# Reshaping a Nanobody Interface on a PIN-Family Toxin Component

The target is a putative toxin component of a toxin-antitoxin system, a PIN-family protein from Burkholderiales. PIN domains are typically nucleases. The surface covered by the binder is built mostly from helices and mixes several kinds of chemistry. F22 and W59 offer aromatic faces, Y57 lies in a loop nearby, E50, D94, D96 and D97 form an acidic patch, and K115 and R117 bring positive charge at another edge.

Target sequence: MTPAPLPAVVLDTNVLLDWLVFRDPEVLHIADAVTSGRLCWIATHSMRDELERVLTYEWIAARQPDSLHIAAIWERYAHTQEPPAPRAPMRCGDPDDQKFIDLAVARGAQWLLTKDRELLKLAKRARLRGVAVLRPADWQDSAADPRSGSQGAEQ

The binder is a nanobody, numbered here sequentially along the chain shown rather than by an antibody scheme.

Starting binder sequence: QVQLVESGGGLVQAGGSLTLSCVASGRLSSNYVMGWFRQAPGKEREFVAAITLSGGNTNYADSVKGRFTISRDDAKNTVYLQMNSLKPEETAVYYCAAWHPRSLPIPGGENSYWGQGTQVTVSS

In the starting model, R102 in CDR3 reached into the acidic patch, while W99, P101 and P105 in the same loop lay against W59. In CDR2, T52 and N57 met F22, and N59 and T58 held the region around W59 and R63. Framework residue F47 covered E58, W59 and A62. CDR1 approached K115 and R117.

Both the structures and the effects described here were computed by a structure prediction model; binding was never measured. Each variant was compared with the running best, which at first was the starting binder.

Variant 1. The change was N57->Q, in CDR2. The binder's N57 lay against target F22 and hydrogen-bonded to D24. The change was expected to reduce affinity by a large margin, and the running best stayed as it was. The model gave no placement of Q57 reliable enough to read contacts from. Glutamine keeps the amide but is longer, so the extra length may have suited this spot poorly.

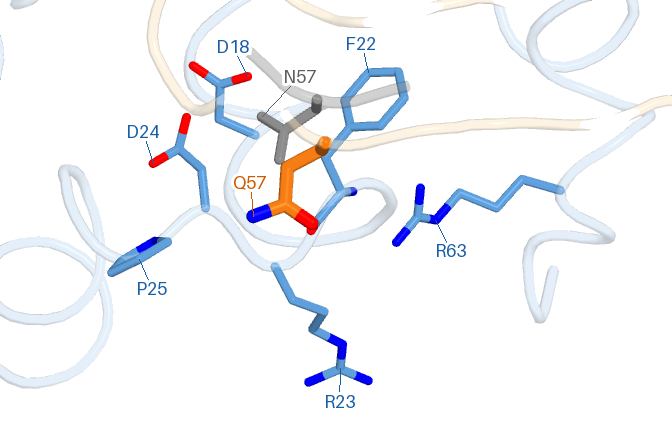
Close-up of N57->Q near target residues F22 and D24, with the old side chain in gray, the new one in orange and the target's residues in blue. These views use one predicted model apiece and draw its polar contacts as dashes; some don't hold up in repeat predictions, and the text doesn't count them.

Variant 2. G55->H altered the tip of CDR2, where the glycine made only slight contact with target D24. It was expected to reduce affinity, and was not kept. H55 gained hydrogen bonds and packing with D24 and E26, while the binder's N59 lost its packing on A62. The new contacts do not explain the result; the bulk added in place of glycine may have carried a cost.

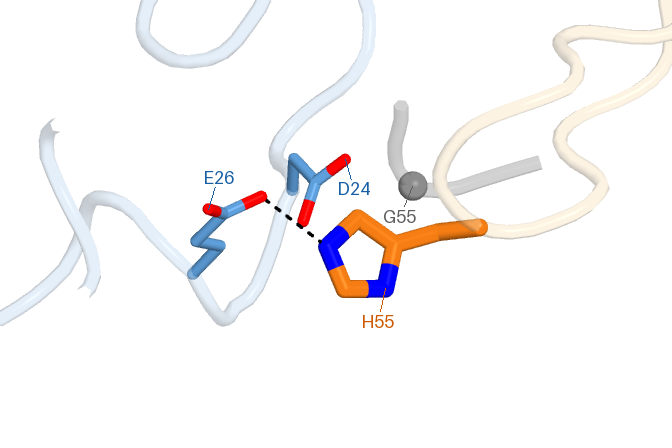
Close-up of G55->H beside target residues D24 and E26.

Variant 3. R102->F replaced the CDR3 arginine that formed salt bridges with target D94, D96 and D97, packed on E50 and D96, and hydrogen-bonded to Y57 through its backbone. A large reduction in affinity was expected, so R102 remained. F102 had no dependable modelled position. The likely reason is charge: phenylalanine cannot pair with the acidic patch.

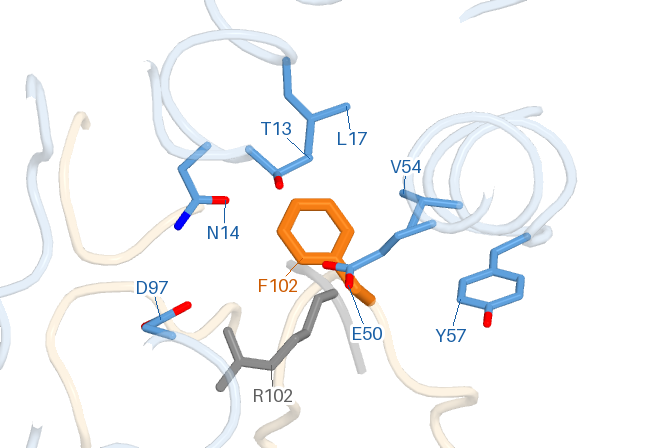
Close-up of R102->F near target residues E50, Y57 and D97.

Variant 4. Two changes were made together, S54->Y in CDR2 and P101->T in CDR3. S54 had packed on target K115, and P101 on N14 and W59. The pair was expected to reduce affinity, and the running best was unchanged. Y54 packed on D18 and K115 and gained a backbone hydrogen bond to K115; T101 hydrogen-bonded to N14 and still touched W59. Elsewhere, N59 lost its packing on A62 and P105 its packing on W59. Those losses may have mattered, but the two changes cannot be separated.

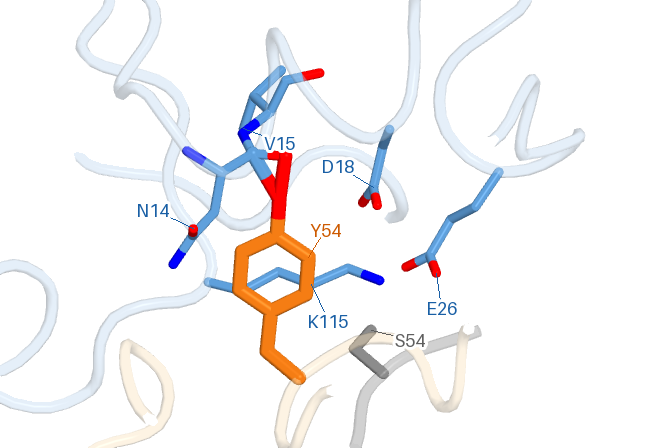
Close-up of S54->Y near target residues D18 and K115.

Variant 5. P101->G and L104->V were introduced together in CDR3. P101 packed on target N14 and W59, and L104 on Y57. The combination was expected to reduce affinity greatly, and neither change was carried forward. Neither new residue could be placed with confidence. Both side chains are smaller than those they replaced, so lost packing is a plausible cause, though the share of each is unknown.

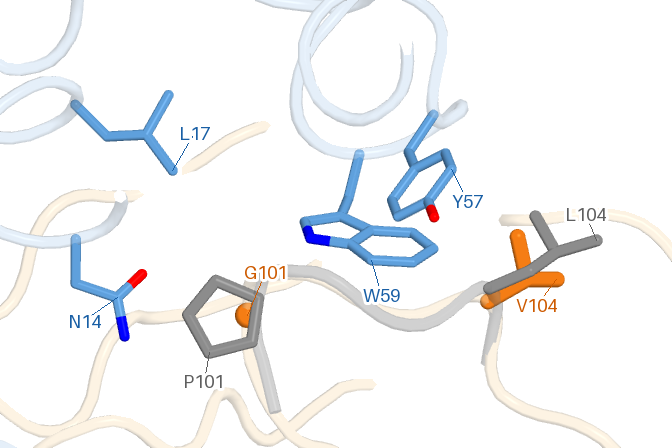
Close-up of P101->G and L104->V near target residues N14, Y57 and W59.

Variant 6. L28->W was made in CDR1, at a residue with no lasting contact with the target. Affinity was expected to fall by a large margin, and L28 was retained. W28 had no reliable pose, and the contacts offer no explanation. A bulky aromatic ring may have disturbed the loop itself.

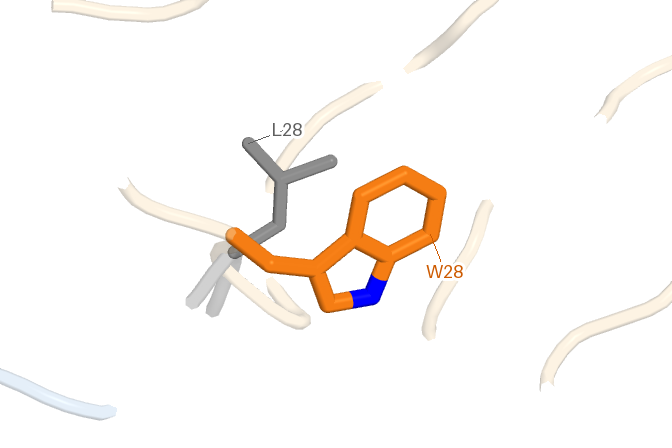
Close-up of L28->W, with no target residue close enough to be drawn.

Variant 7. R27->Y, also in CDR1, removed an arginine that sat close to the like charge of target R117. The change was expected to reduce affinity, leaving the running best in place. Y27 was not confidently positioned. Relief from a like charge might have been expected to help, so the contacts do not account for the result.

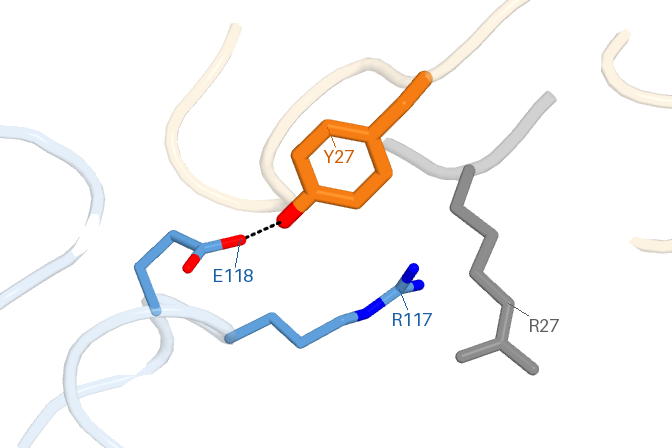
Close-up of R27->Y near target residues R117 and E118.

Variant 8. S54->R tested CDR2 position 54 alone, where the serine packed on target K115. It was expected to reduce affinity by a large margin and was set aside. No trustworthy contacts could be read for R54. A second positive charge near K115 is a likely source of repulsion.

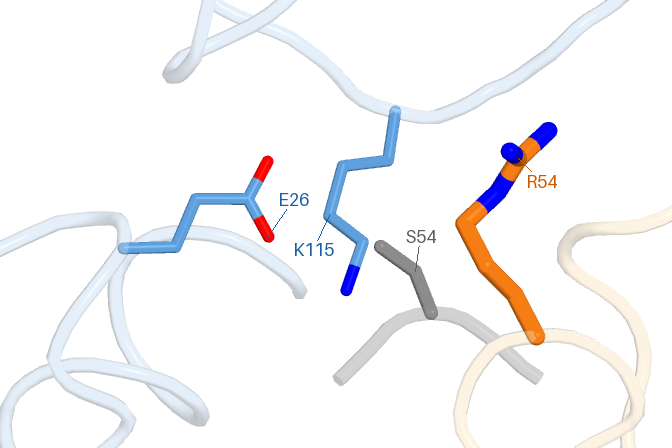
Close-up of S54->R near target residues E26 and K115.

Variant 9. L104->E put an acid in CDR3 where leucine had packed on target Y57. This change was expected to enhance affinity, and E104 entered the running best. E104 still packed on Y57, so the listed contacts were the same before and after. They do not show where the gain came from.

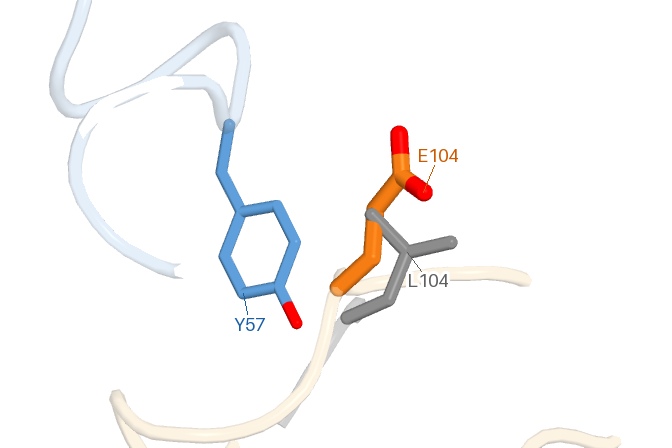
Close-up of L104->E beside target residue Y57.

Variant 10. E104->S shortened the side chain at the same position, where the glutamate packed on target Y57. A large loss of affinity was expected, and E104 stayed. S104 had no confident placement. Serine is both shorter and uncharged, and may have been too small to maintain the contact with Y57.

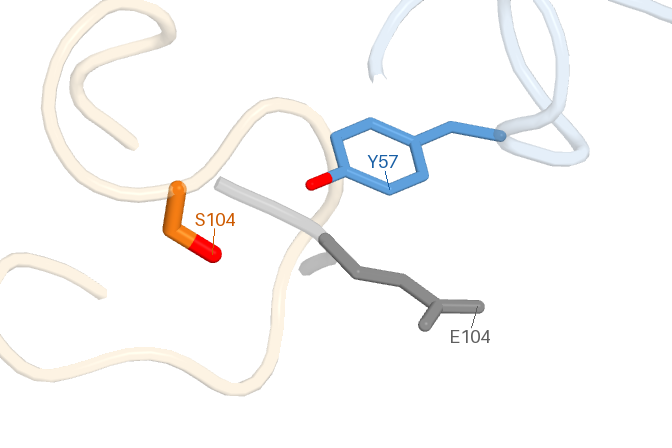
Close-up of E104->S near target residue Y57, with the variant laid onto the earlier design's pose.

Variant 11. S30->T added a methyl group in CDR1. In the running best, the S30 side chain hydrogen-bonded to the backbone of target K115. Affinity was expected to be essentially unchanged, and S30 was kept. T30 hydrogen-bonded to R135 instead. Both residues carry a hydroxyl, which probably let one polar contact stand in for the other.

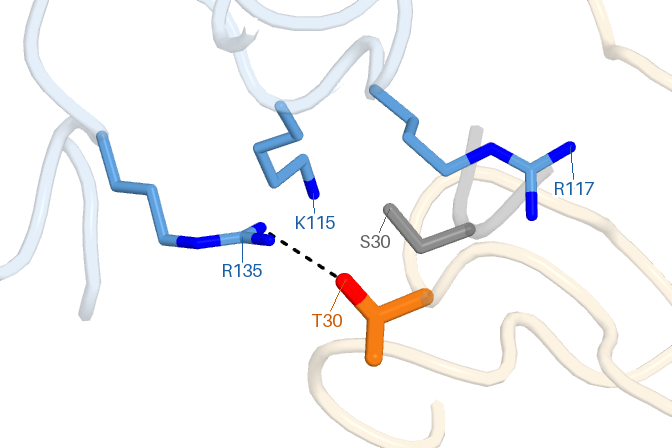
Close-up of S30->T near target residues K115, R117 and R135.

Variant 12. R27->G removed the whole side chain of the CDR1 arginine, which packed on target R117 despite their like charges. The change was expected to make no real difference to affinity, and the running best kept R27. G27 had no lasting contact, and S30 lost its hydrogen bond to the backbone of K115. Losing a contact between like charges may have cost little.

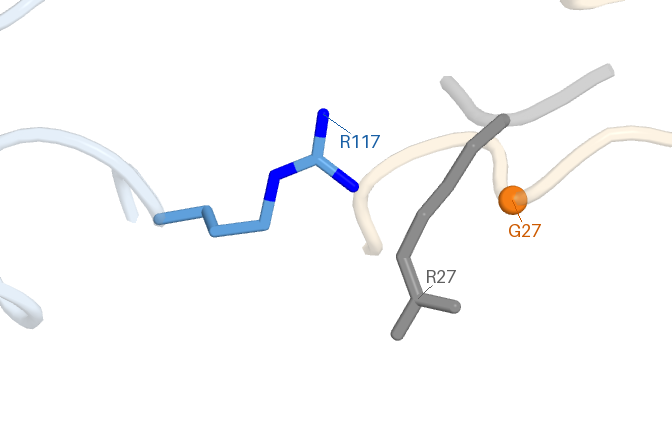
Close-up of R27->G near target residue R117.

Variant 13. N31->Y enlarged a CDR1 residue that packed on target K115 and D116 and made a backbone hydrogen bond to N14. It was expected to reduce affinity, so N31 stayed. Y31 packed only on D116; the contacts with K115 and N14 were gone. The larger aromatic side chain probably fitted less well among these polar neighbors.

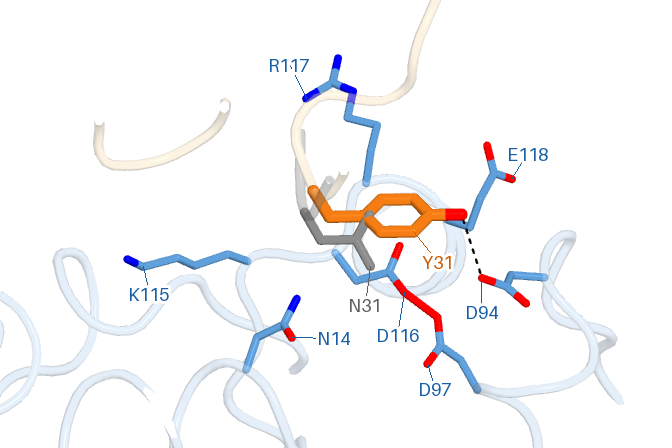
Close-up of N31->Y near target residues N14, K115 and D116.

Variant 14. R102->N revisited the CDR3 arginine, still paired with target D94, D96 and D97, packed on E50 and D96, and bonded to Y57 through its backbone. Reduced affinity was expected, and R102 was retained. N102 made no lasting contact. S30 also lost its bond to the backbone of K115, and N31 its packing on D116. A short, neutral side chain cannot replace arginine's charge pairing.

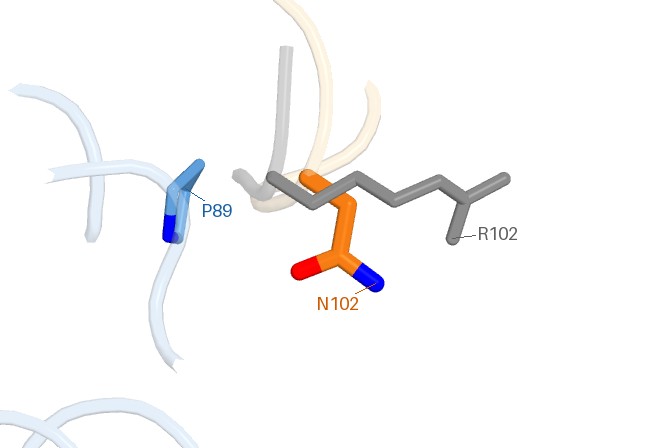
Close-up of R102->N, with the old binder laid onto the new pose and target residue P89 drawn.

Variant 15. S30->G and N31->R were made together in CDR1. S30 had hydrogen-bonded to the backbone of target K115; N31 had packed on K115 and D116 and bonded to N14 through its backbone. The pair was expected to reduce affinity by a large margin, and neither change was adopted. G30 lost contact. R31 kept the N14 bond and formed salt bridges with D94, D97 and D116, and N59 gained a hydrogen bond to R63. However, R102 lost its salt bridge with D96, and E104 now sat near the like charge of E58. These losses may have outweighed the gains, but the effects of the two changes remain entangled.

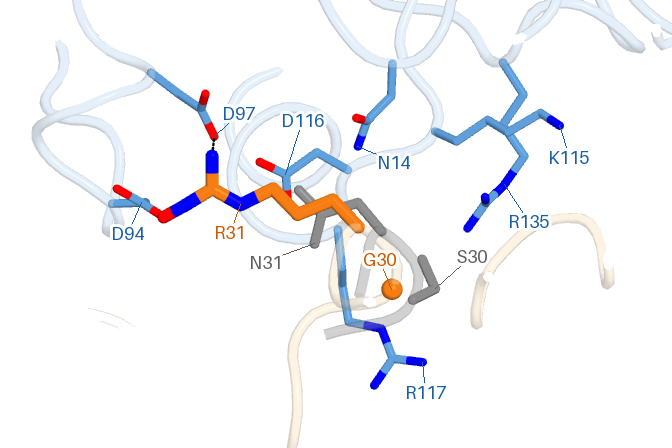
Close-up of S30->G and N31->R near target residues D94, D97, K115 and D116.

Variant 16. P101->Y changed a CDR3 residue that packed on target N14 and W59. It was expected to enhance affinity, and Y101 joined E104 in the running best. Y101 packed on T13, N14, L17 and W59, although N31 lost its backbone bond to N14 and P105 its packing on W59. The larger aromatic side chain probably gained by covering more of the surface.

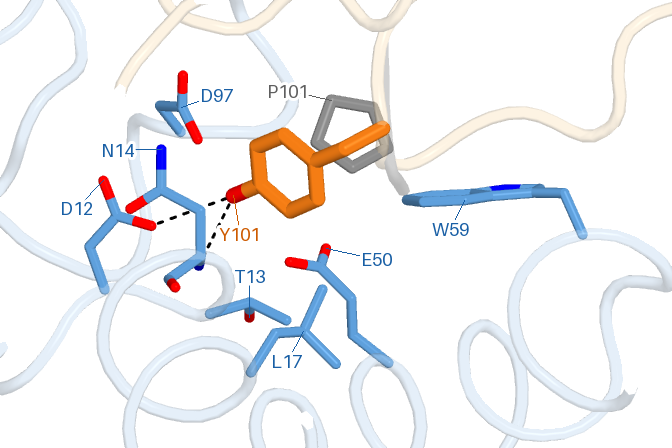
Close-up of P101->Y near target residues T13, N14, L17 and W59.

Variant 17. N57->G removed the CDR2 side chain that packed on target F22 and D24 and hydrogen-bonded to D24. Affinity was expected to fall, and N57 was kept. G57 made only marginal contact with F22. Without a side chain, glycine could not supply the hydrogen bond to D24, which is the likely cause.

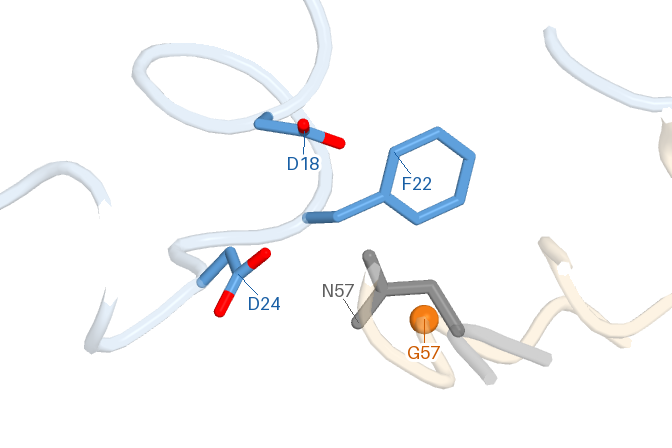
Close-up of N57->G near target residues D18, F22 and D24.

Variant 18. Y101->S and S103->K were made together in CDR3. Y101 packed on target T13, N14, L17 and W59, while S103 made only slight contact with Y57. The pair was expected to enhance affinity by a large margin, and both changes entered the running best. S101 hydrogen-bonded to N14, and K103 formed a salt bridge with D96. H100 now packed on D96 and R102 on T13, while R102 gave up its packing on D96 and its salt bridge with D94. The new charge pair is a plausible contributor, but neither change was tested alone.

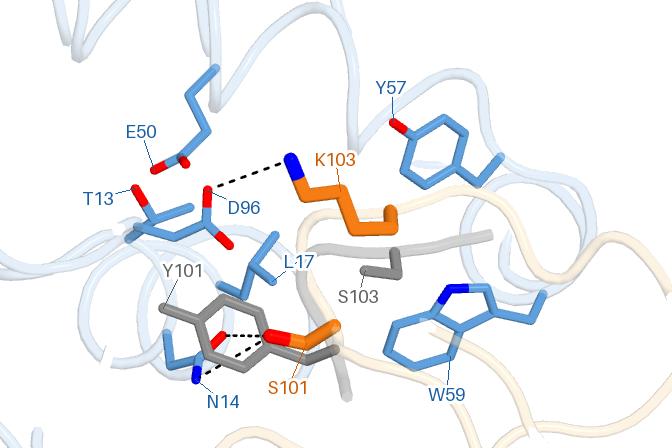
Close-up of Y101->S and S103->K near target residues N14, W59 and D96.

The last running best was the best design overall, and was expected to bind far more strongly than the starting binder. It differs from the start at three CDR3 positions: S101, K103 and E104.

Final binder sequence: QVQLVESGGGLVQAGGSLTLSCVASGRLSSNYVMGWFRQAPGKEREFVAAITLSGGNTNYADSVKGRFTISRDDAKNTVYLQMNSLKPEETAVYYCAAWHSRKEPIPGGENSYWGQGTQVTVSS

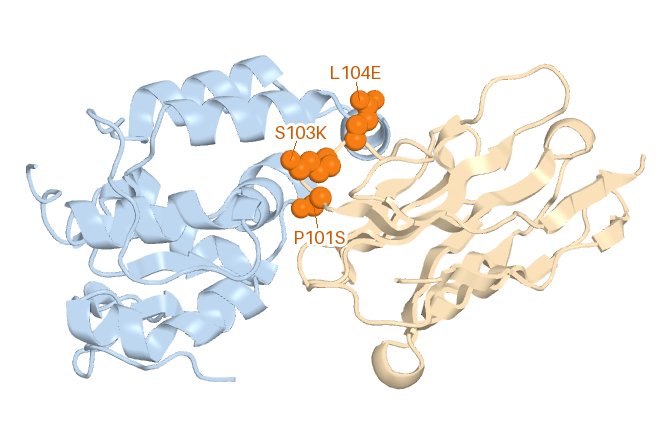
The whole final complex, with the target in pale blue, the binder in pale orange and the side chains that differ from the start as orange spheres.

What this target wants from a binder, as far as the predictions go, is above all a CDR3 that answers its acidic patch. They favor arginine at position 102, since both phenylalanine and asparagine there were expected to weaken binding. Lysine at 103 adds a salt bridge with D96, though its value was seen only alongside S101. Position 101 is less settled: tyrosine beat proline by packing widely, yet serine, which can bond to N14, was part of the best pair. At 104, the predictions favor a side chain long enough to rest on Y57, with glutamate preferred over leucine and serine strongly disfavored.

In CDR2, asparagine at 57 is favored for its fit between F22 and D24; the longer glutamine and the bare glycine both fared worse. Position 54, beside K115, is best left small, and arginine there should be avoided. Histidine at 55 is also disfavored, even though it gained contacts.

CDR1 appears to need restraint. Asparagine at 31 is preferred to tyrosine, while arginine there failed only in company with glycine at 30. Position 30 tolerates serine or threonine, and 27 tolerates arginine or glycine but not tyrosine. Tryptophan at 28 is best avoided. W99, F47, T52, T58 and N59 also contribute contacts around F22, W59 and R63 in the final model, but none of them was varied, so their importance remains an inference.